Side-chain changes in a minibinder against an NrtR winged helix domain

The target was an NrtR DNA-binding winged helix domain-containing protein from Actinomycetes.

Target sequence: MDELAFDHRTILTDALERARSLLEYTTLATAFCAATFTINDLQKVYEIVWGIPVDPRNFRRKVKNVSGFVEDTGHRRHSNGRPAILYRPGPAHAPHPAMLRTSNGL

Starting binder sequence: MDKELKKLYEAFKILKEEGFNTEYLLDAVLNPESRAELREQVRIFLEIFEKIVANNLKEATAKVIKAKAYLEQYLEEEERR

Computed backbone of the complex, before any changes:
Amino acid sequence: MDELAFDHRTILTDALERARSLLEYTTLATAFCAATFTINDLQKVYEIVWGIPVDPRNFRRKVKNVSGFVEDTGHRRHSNGRPAILYRPGPAHAPHPAMLRTSNGL
Amino acid sequence: MDKELKKLYEAFKILKEEGFNTEYLLDAVLNPESRAELREQVRIFLEIFEKIVANNLKEATAKVIKAKAYLEQYLEEEERR
């Protein structure tokens, strides 16, 4: 009989890959932002942990589609461009749909 | 709460004061599902934390460095068990 293939349980020996996977299936990335943050601030966390670039337009869309991921504070960060919306962490613990690395350039 | 857990709690409290959103980890220290689960959460947090600091997204103040040392000490002690 074929030996059972190793699965994601055995990948727990690599904390970095676990961290990368957890960013797909949890709202953990907000723990590494300030108390309030822009979508760009959040995107940088994903890019640093995953080690790949993330498309800003697709990222913003996916964040906005995850119910309860982030909450608009009503405040804005002003810069040379249009003011950026400041968010805080929302009540969700898991993104639905997941923030998958391989989908649409995430 | 035993000595190891107190140090871990202090580390995450320092990080919360330094602008990290570590409330979920403070809760996990107070009510761990298991020792192994808590150790894994700390290891994963530290891995991400190191990348964040290395890429200058958050400042590595003296307090942040102290908290990092506490997390590393906790993991070292857990690995000797």

All structures and binding effects here were computed rather than measured, and may be mistaken.

Step 1. The predicted interaction of the p.Glu47Asn, p.Ile48Val variant lost strength against the starting design. In the binder's third helix, Glu47 had rested on target Ala15 and Leu16, and Ile48 on the nonpolar patch of target Ala19, Leu28, Phe32 and Val49. The variant could not be placed reliably. Both replacements were shorter and may have reached these surfaces less well.

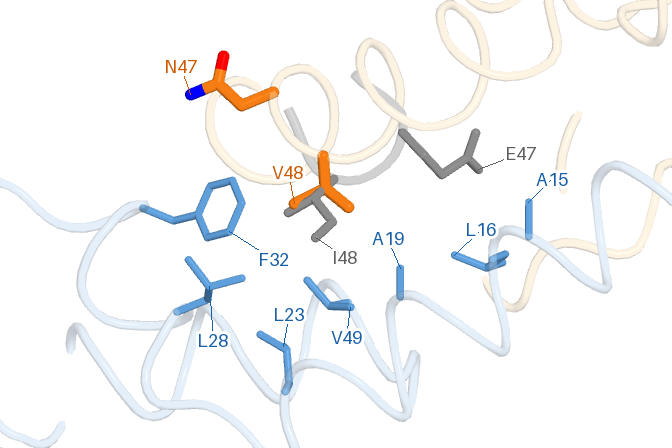
Changes p.Glu47Asn and p.Ile48Val near target Ala15, Leu16, Ala19 and Phe32, with old side chains gray, new ones orange and target residues blue. Each close-up shows one of several predicted models, with close polar atoms joined by dashes; a bond that most other predictions lack is treated as absent in the text.

Step 2. Carrying p.Ile52Val and p.Asn55Val, the binder formed a weaker predicted interaction than the starting design. Further along the same helix, Ile52 had lain against target Phe32 and Val45, and Asn55 against the target's Ile48. No dependable complex emerged. Lost nonpolar bulk at 52 or the branching of valine at 55 could have been responsible.

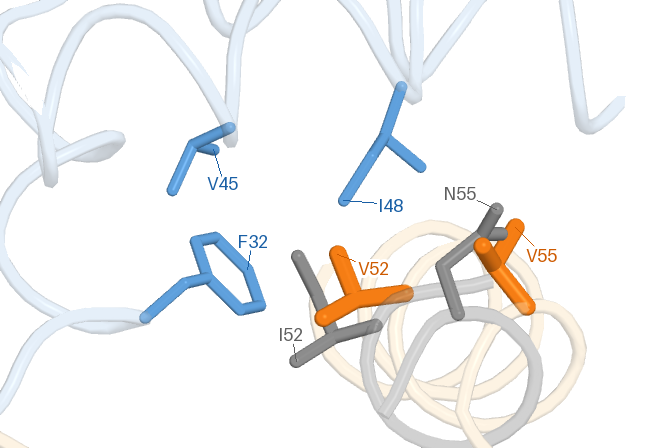
Changes p.Ile52Val and p.Asn55Val near target Phe32, Val45 and Ile48.

Step 3. The p.Ile44Leu, p.Lys51Glu variant was predicted to bind worse than the starting design. Binder Ile44 had met target Arg18, Ala19 and Leu22, while Lys51 leaned on target Leu16. One change reshaped a nonpolar contact, and the other shortened a side chain and reversed its charge. With the binding arrangement uncertain, their effects could not be separated.

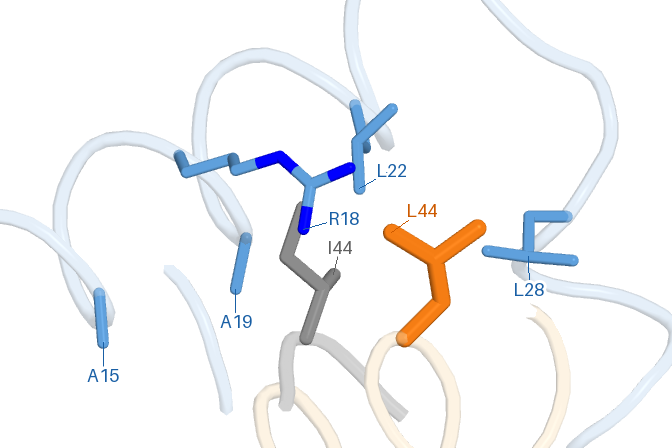
Change p.Ile44Leu near target Arg18, Ala19 and Leu22.

Step 4. Bearing p.Ile48Lys, the binder was expected to bind far less strongly than the starting design. The model found no convincing way to seat it. Lysine in place of binder Ile48 would bring a charge among target Ala19, Leu28, Phe32 and Val49, which probably offered nothing to repay its loss of water.

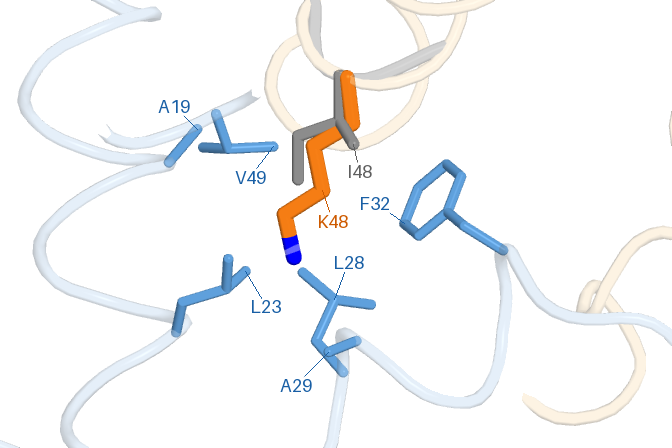
Change p.Ile48Lys, overlaid on the earlier pose, near target Ala19, Leu28, Phe32 and Val49.

Step 5. Variant p.Ile48Phe was predicted to be strongly affinity-lowering relative to the starting design. Its position on the target was unresolved. Phenylalanine kept the site nonpolar, so hydrophobicity alone appeared insufficient: a broad, rigid ring probably did not fit where isoleucine had nestled between target Ala19 and Phe32.

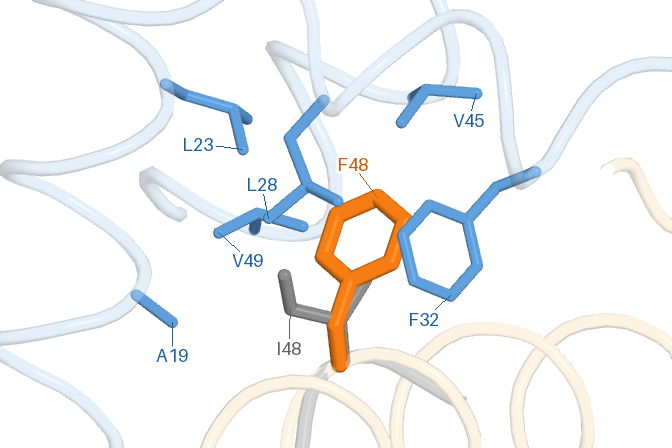
Change p.Ile48Phe, overlaid on the earlier pose, near target Ala19, Leu28, Phe32 and Val49.

Step 6. The modelled interaction of the p.Gly19Ala, p.Phe45Leu variant lost much strength against the starting design. Gly19, in a binder loop, had only grazed target Cys33, Ala34 and Ala35, whereas Phe45 in the third helix had pressed on target Phe32. No trustworthy structure of the pair resulted. Alanine may have restricted the loop, or leucine may have been a poor substitute in a contact between aromatic rings.

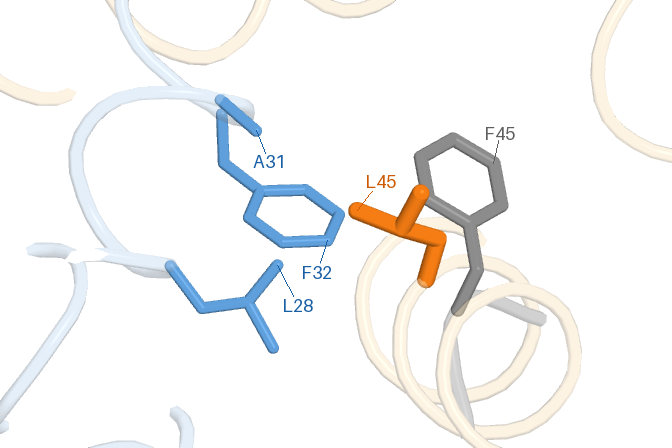
Change p.Phe45Leu, overlaid on the earlier pose, near target Leu28, Ala31 and Phe32.

Step 7. Carrying p.Ile48Ala and p.Phe49Ile, the binder formed a far weaker computed interaction than the starting design. Alanine would leave much of the nonpolar patch under binder Ile48 uncovered. The neighboring Phe49 had only brushed target Phe32, but its ring may also have supported the binder's fold. The complex was too uncertain to apportion the loss.

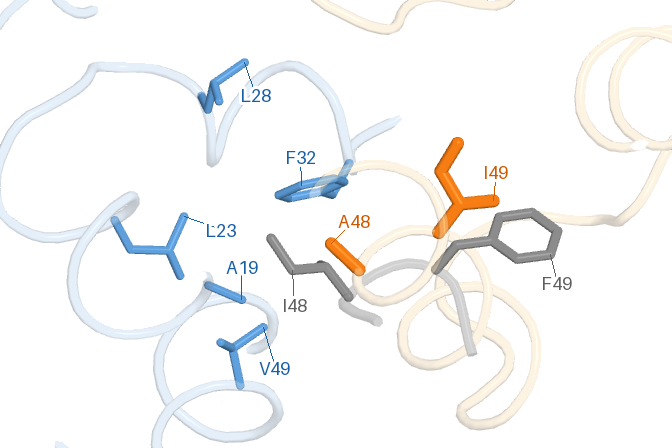
Changes p.Ile48Ala and p.Phe49Ile near target Ala19, Leu28, Phe32 and Val49.

Step 8. The p.Phe45Leu, p.Ile48Met variant was predicted to bind much worse than the starting design, which remained the best design so far. Both original side chains had touched target Phe32, and the new ones could not be located with confidence. Since both replacements were nonpolar, the result again suggested that shape mattered around this ring.

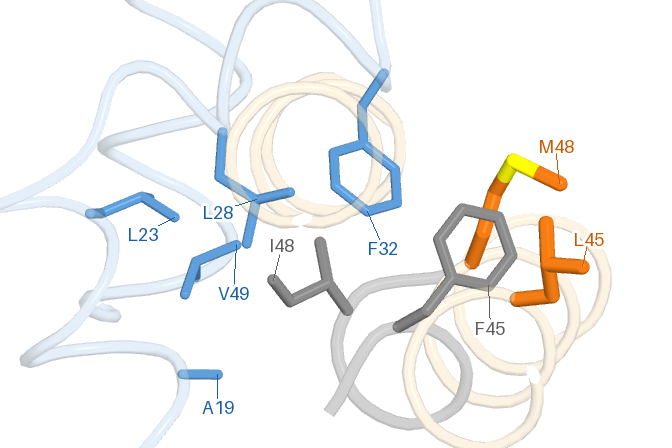
Changes p.Phe45Leu and p.Ile48Met, overlaid on the earlier pose, near target Leu28, Phe32 and Val49.

Step 9. Bearing p.Asn55Ser and p.Lys58Arg, the binder was predicted to bind more strongly than the starting design. Ser55 kept asparagine's contact with the target's Ile48. In the loop after the third helix, Lys58 had touched target Cys33 and hydrogen-bonded to its backbone; Arg58 bonded to the backbone of both Phe32 and Cys33 and lay against Ala34. Arginine's guanidinium group can bridge neighboring carbonyls, a plausible source of the gain, although neither change was tested alone. Both were carried forward in the new best design so far.

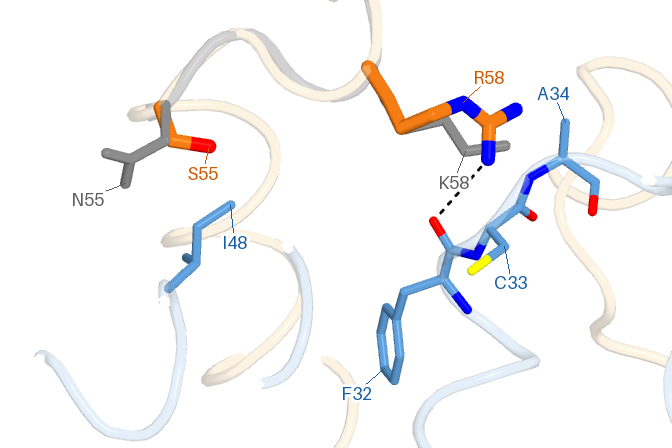
Changes p.Asn55Ser and p.Lys58Arg near target Phe32, Cys33, Ala34 and Ile48.

Step 10. Variant p.Phe20Val was computed to be strongly affinity-lowering against the best design so far, and no reliable binding arrangement was found. In that design, Phe20 of the binder loop had only skimmed target Ala31, Phe32 and Cys33. Such light contact did not explain the size of the loss. The ring may have braced the loop from which binder Asn21 hydrogen-bonded to the target's backbone.

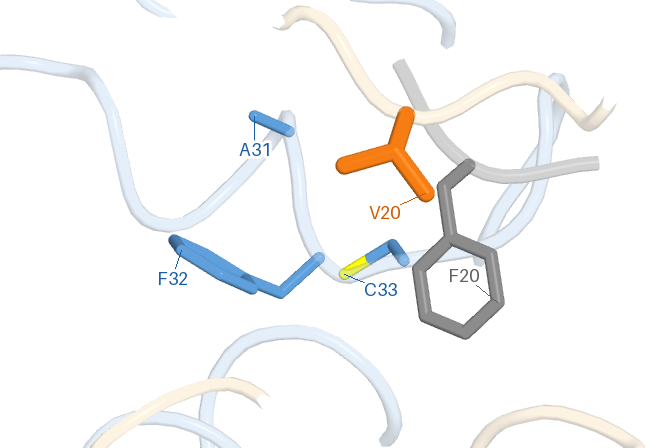
Change p.Phe20Val near target Ala31, Phe32 and Cys33.

Step 11. The predicted interaction of the p.Ile48Asn, p.Arg58Lys variant fell far below the strength of the best design so far. Its placement was doubtful. Asparagine would set a polar amide against target Ala19, Phe32 and Val49, while lysine would probably give up arginine's bond to the Phe32 backbone. Lysine had been workable in the starting design, so position 48 was the likelier cause, though this was not isolated.

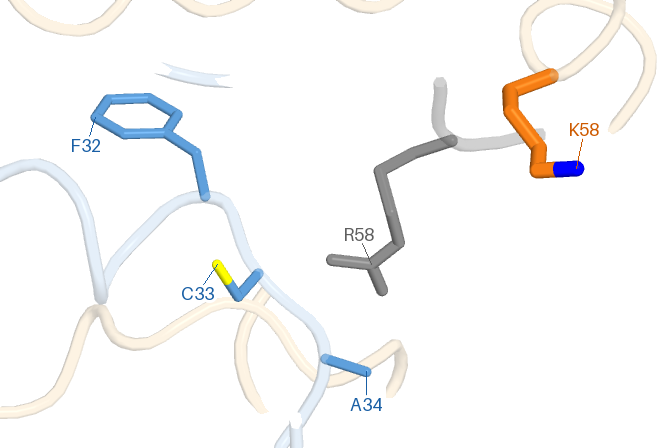
Change p.Arg58Lys, overlaid on the earlier pose, near target Phe32, Cys33 and Ala34.

Step 12. Carrying p.Phe20Val and p.Arg43Leu, the binder formed a weaker modelled interaction than the best design so far. Val20 made only glancing contact with target Ala31. Binder Gly19 lost its hydrogen bond to target Ala35, and Asn21 lost those to Thr30 and Ala34, consistent with a disturbed loop. In the third helix, Arg43 had stood near the like charge of target Arg18; Leu43 instead met target Leu12, and binder Phe49 settled on Phe32. The loss was smaller than with p.Phe20Val alone, so leucine seemed to compensate in part, perhaps by exchanging repulsion for nonpolar contact.

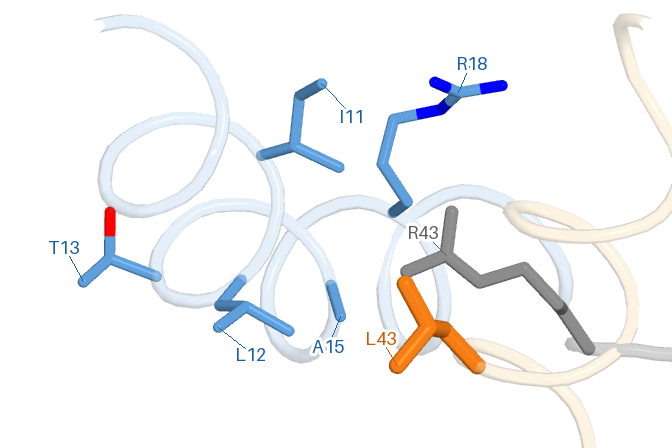
Change p.Arg43Leu near target Leu12, Ala15 and Arg18.

Step 13. The p.Glu40Gln, p.Ile44Met variant was expected to bind far worse than the best design so far. Binder Glu40 had formed a salt bridge with target Arg18, which neutral glutamine could not reproduce. Ile44 had covered target Ala19 and Leu22, where flexible methionine might fit less snugly. The model gave no firm complex, and either change could have contributed.

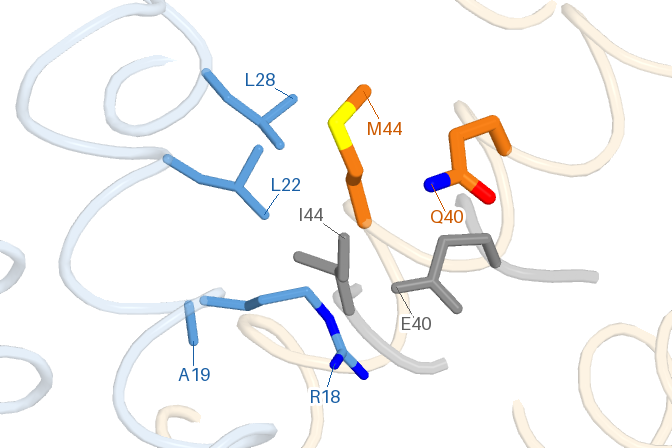
Changes p.Glu40Gln and p.Ile44Met near target Arg18, Ala19 and Leu22.

Step 14. Bearing p.Gly19Leu, the binder was predicted to bind much less strongly than the best design so far, with no credible docking position. Binder Gly19 had made a backbone-to-backbone hydrogen bond with target Ala35. Glycine allows backbone angles that other residues resist, and the loop may have needed them. That reading would also fit the alanine variant of step 6.

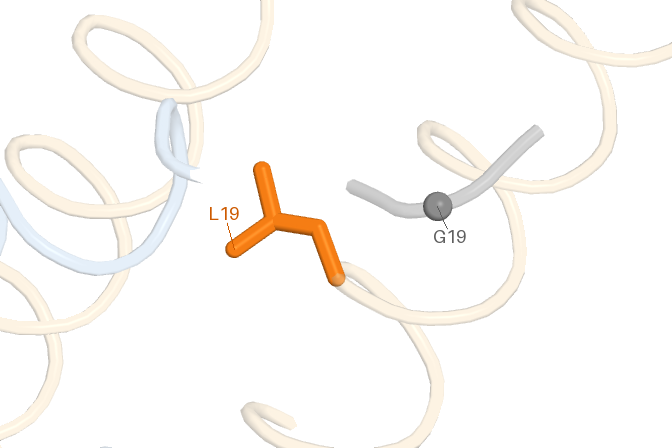
Change p.Gly19Leu, overlaid on the earlier pose, with no target residue close enough to be drawn.

Step 15. Variant p.Arg58Tyr was predicted to be strongly affinity-lowering against the best design so far. Its contacts could not be established. Both lysine and arginine at this binder position had reached the backbone of target Cys33 with a flexible, positively charged donor. Tyrosine's neutral hydroxyl, held on a rigid ring, probably could not take over that role.

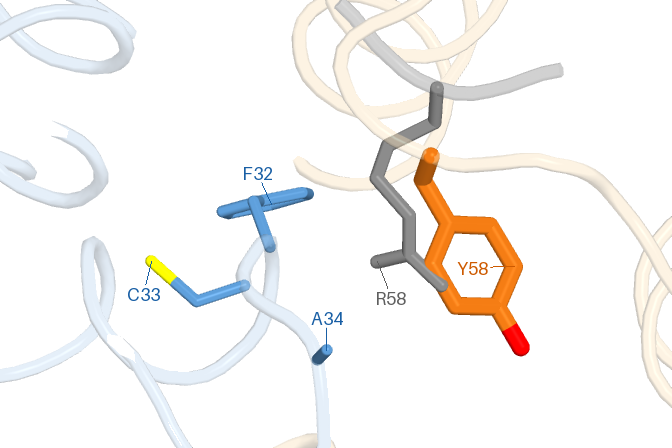
Change p.Arg58Tyr near target Phe32, Cys33 and Ala34.

Step 16. The predicted interaction of the p.Leu25Gln variant gained greatly in strength over the best design so far. Leu25, in the binder's second helix, had made no lasting contact with the target, and Gln25 only grazed target Leu28 and Ala31. Around it, binder Asn21 regained a hydrogen bond to the backbone of target Cys33, Phe49 came to rest on Phe32, and Tyr24 shifted from Leu28 to His93. Glutamine's own contacts did not account for the gain; a polar residue at this edge may have let its neighbors seat better. The change was kept.

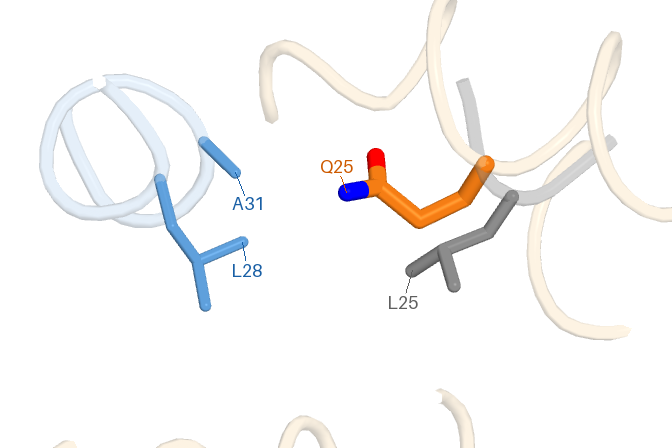
Change p.Leu25Gln near target Leu28 and Ala31.

The best design overall carried p.Leu25Gln, p.Asn55Ser and p.Lys58Arg. It had a confidently modelled interface and was predicted to bind far better than the starting design.

Final binder sequence: MDKELKKLYEAFKILKEEGFNTEYQLDAVLNPESRAELREQVRIFLEIFEKIVASNLREATAKVIKAKAYLEQYLEEEERR

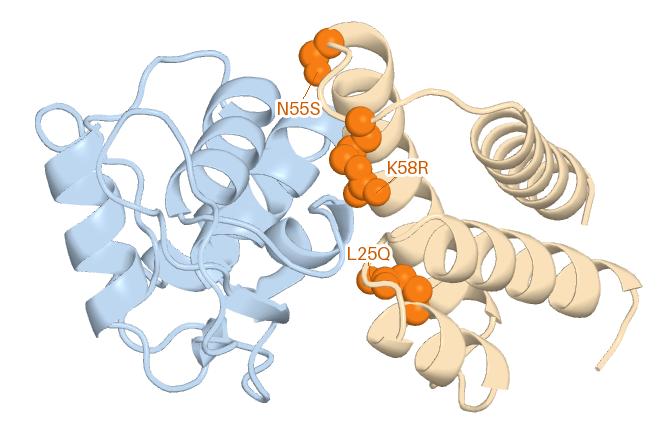
The whole final complex, with the target pale blue, the binder pale orange and the side chains that differ from the start shown as orange spheres.

For this target, the predictions favored a closely fitted nonpolar center. Binder Ile48 covered target Ala19, Leu28, Phe32 and Val49, while Phe20, Phe45, Phe49 and Ile52 gathered around Phe32. On either side, binder Ile44 met target Ala19 and Leu22, and Leu57 met Lys44, Val45 and Ile48. Every variant that replaced the binder's Ile48 fared worse, although only lysine and phenylalanine were tested alone.

Around that center, the predictions favored hydrogen bonds to the target's backbone from Thr30 to Ala35, supplied by glycine at binder position 19, asparagine at 21 and arginine at 58, the last adopted together with serine at 55. They also favored glutamine over leucine at 25 and, less certainly, an acidic residue at 40 facing target Arg18. They argued against charge or a ring at 48, a side chain at 19, valine at 20 and tyrosine at 58, even where the original residue had made little direct contact.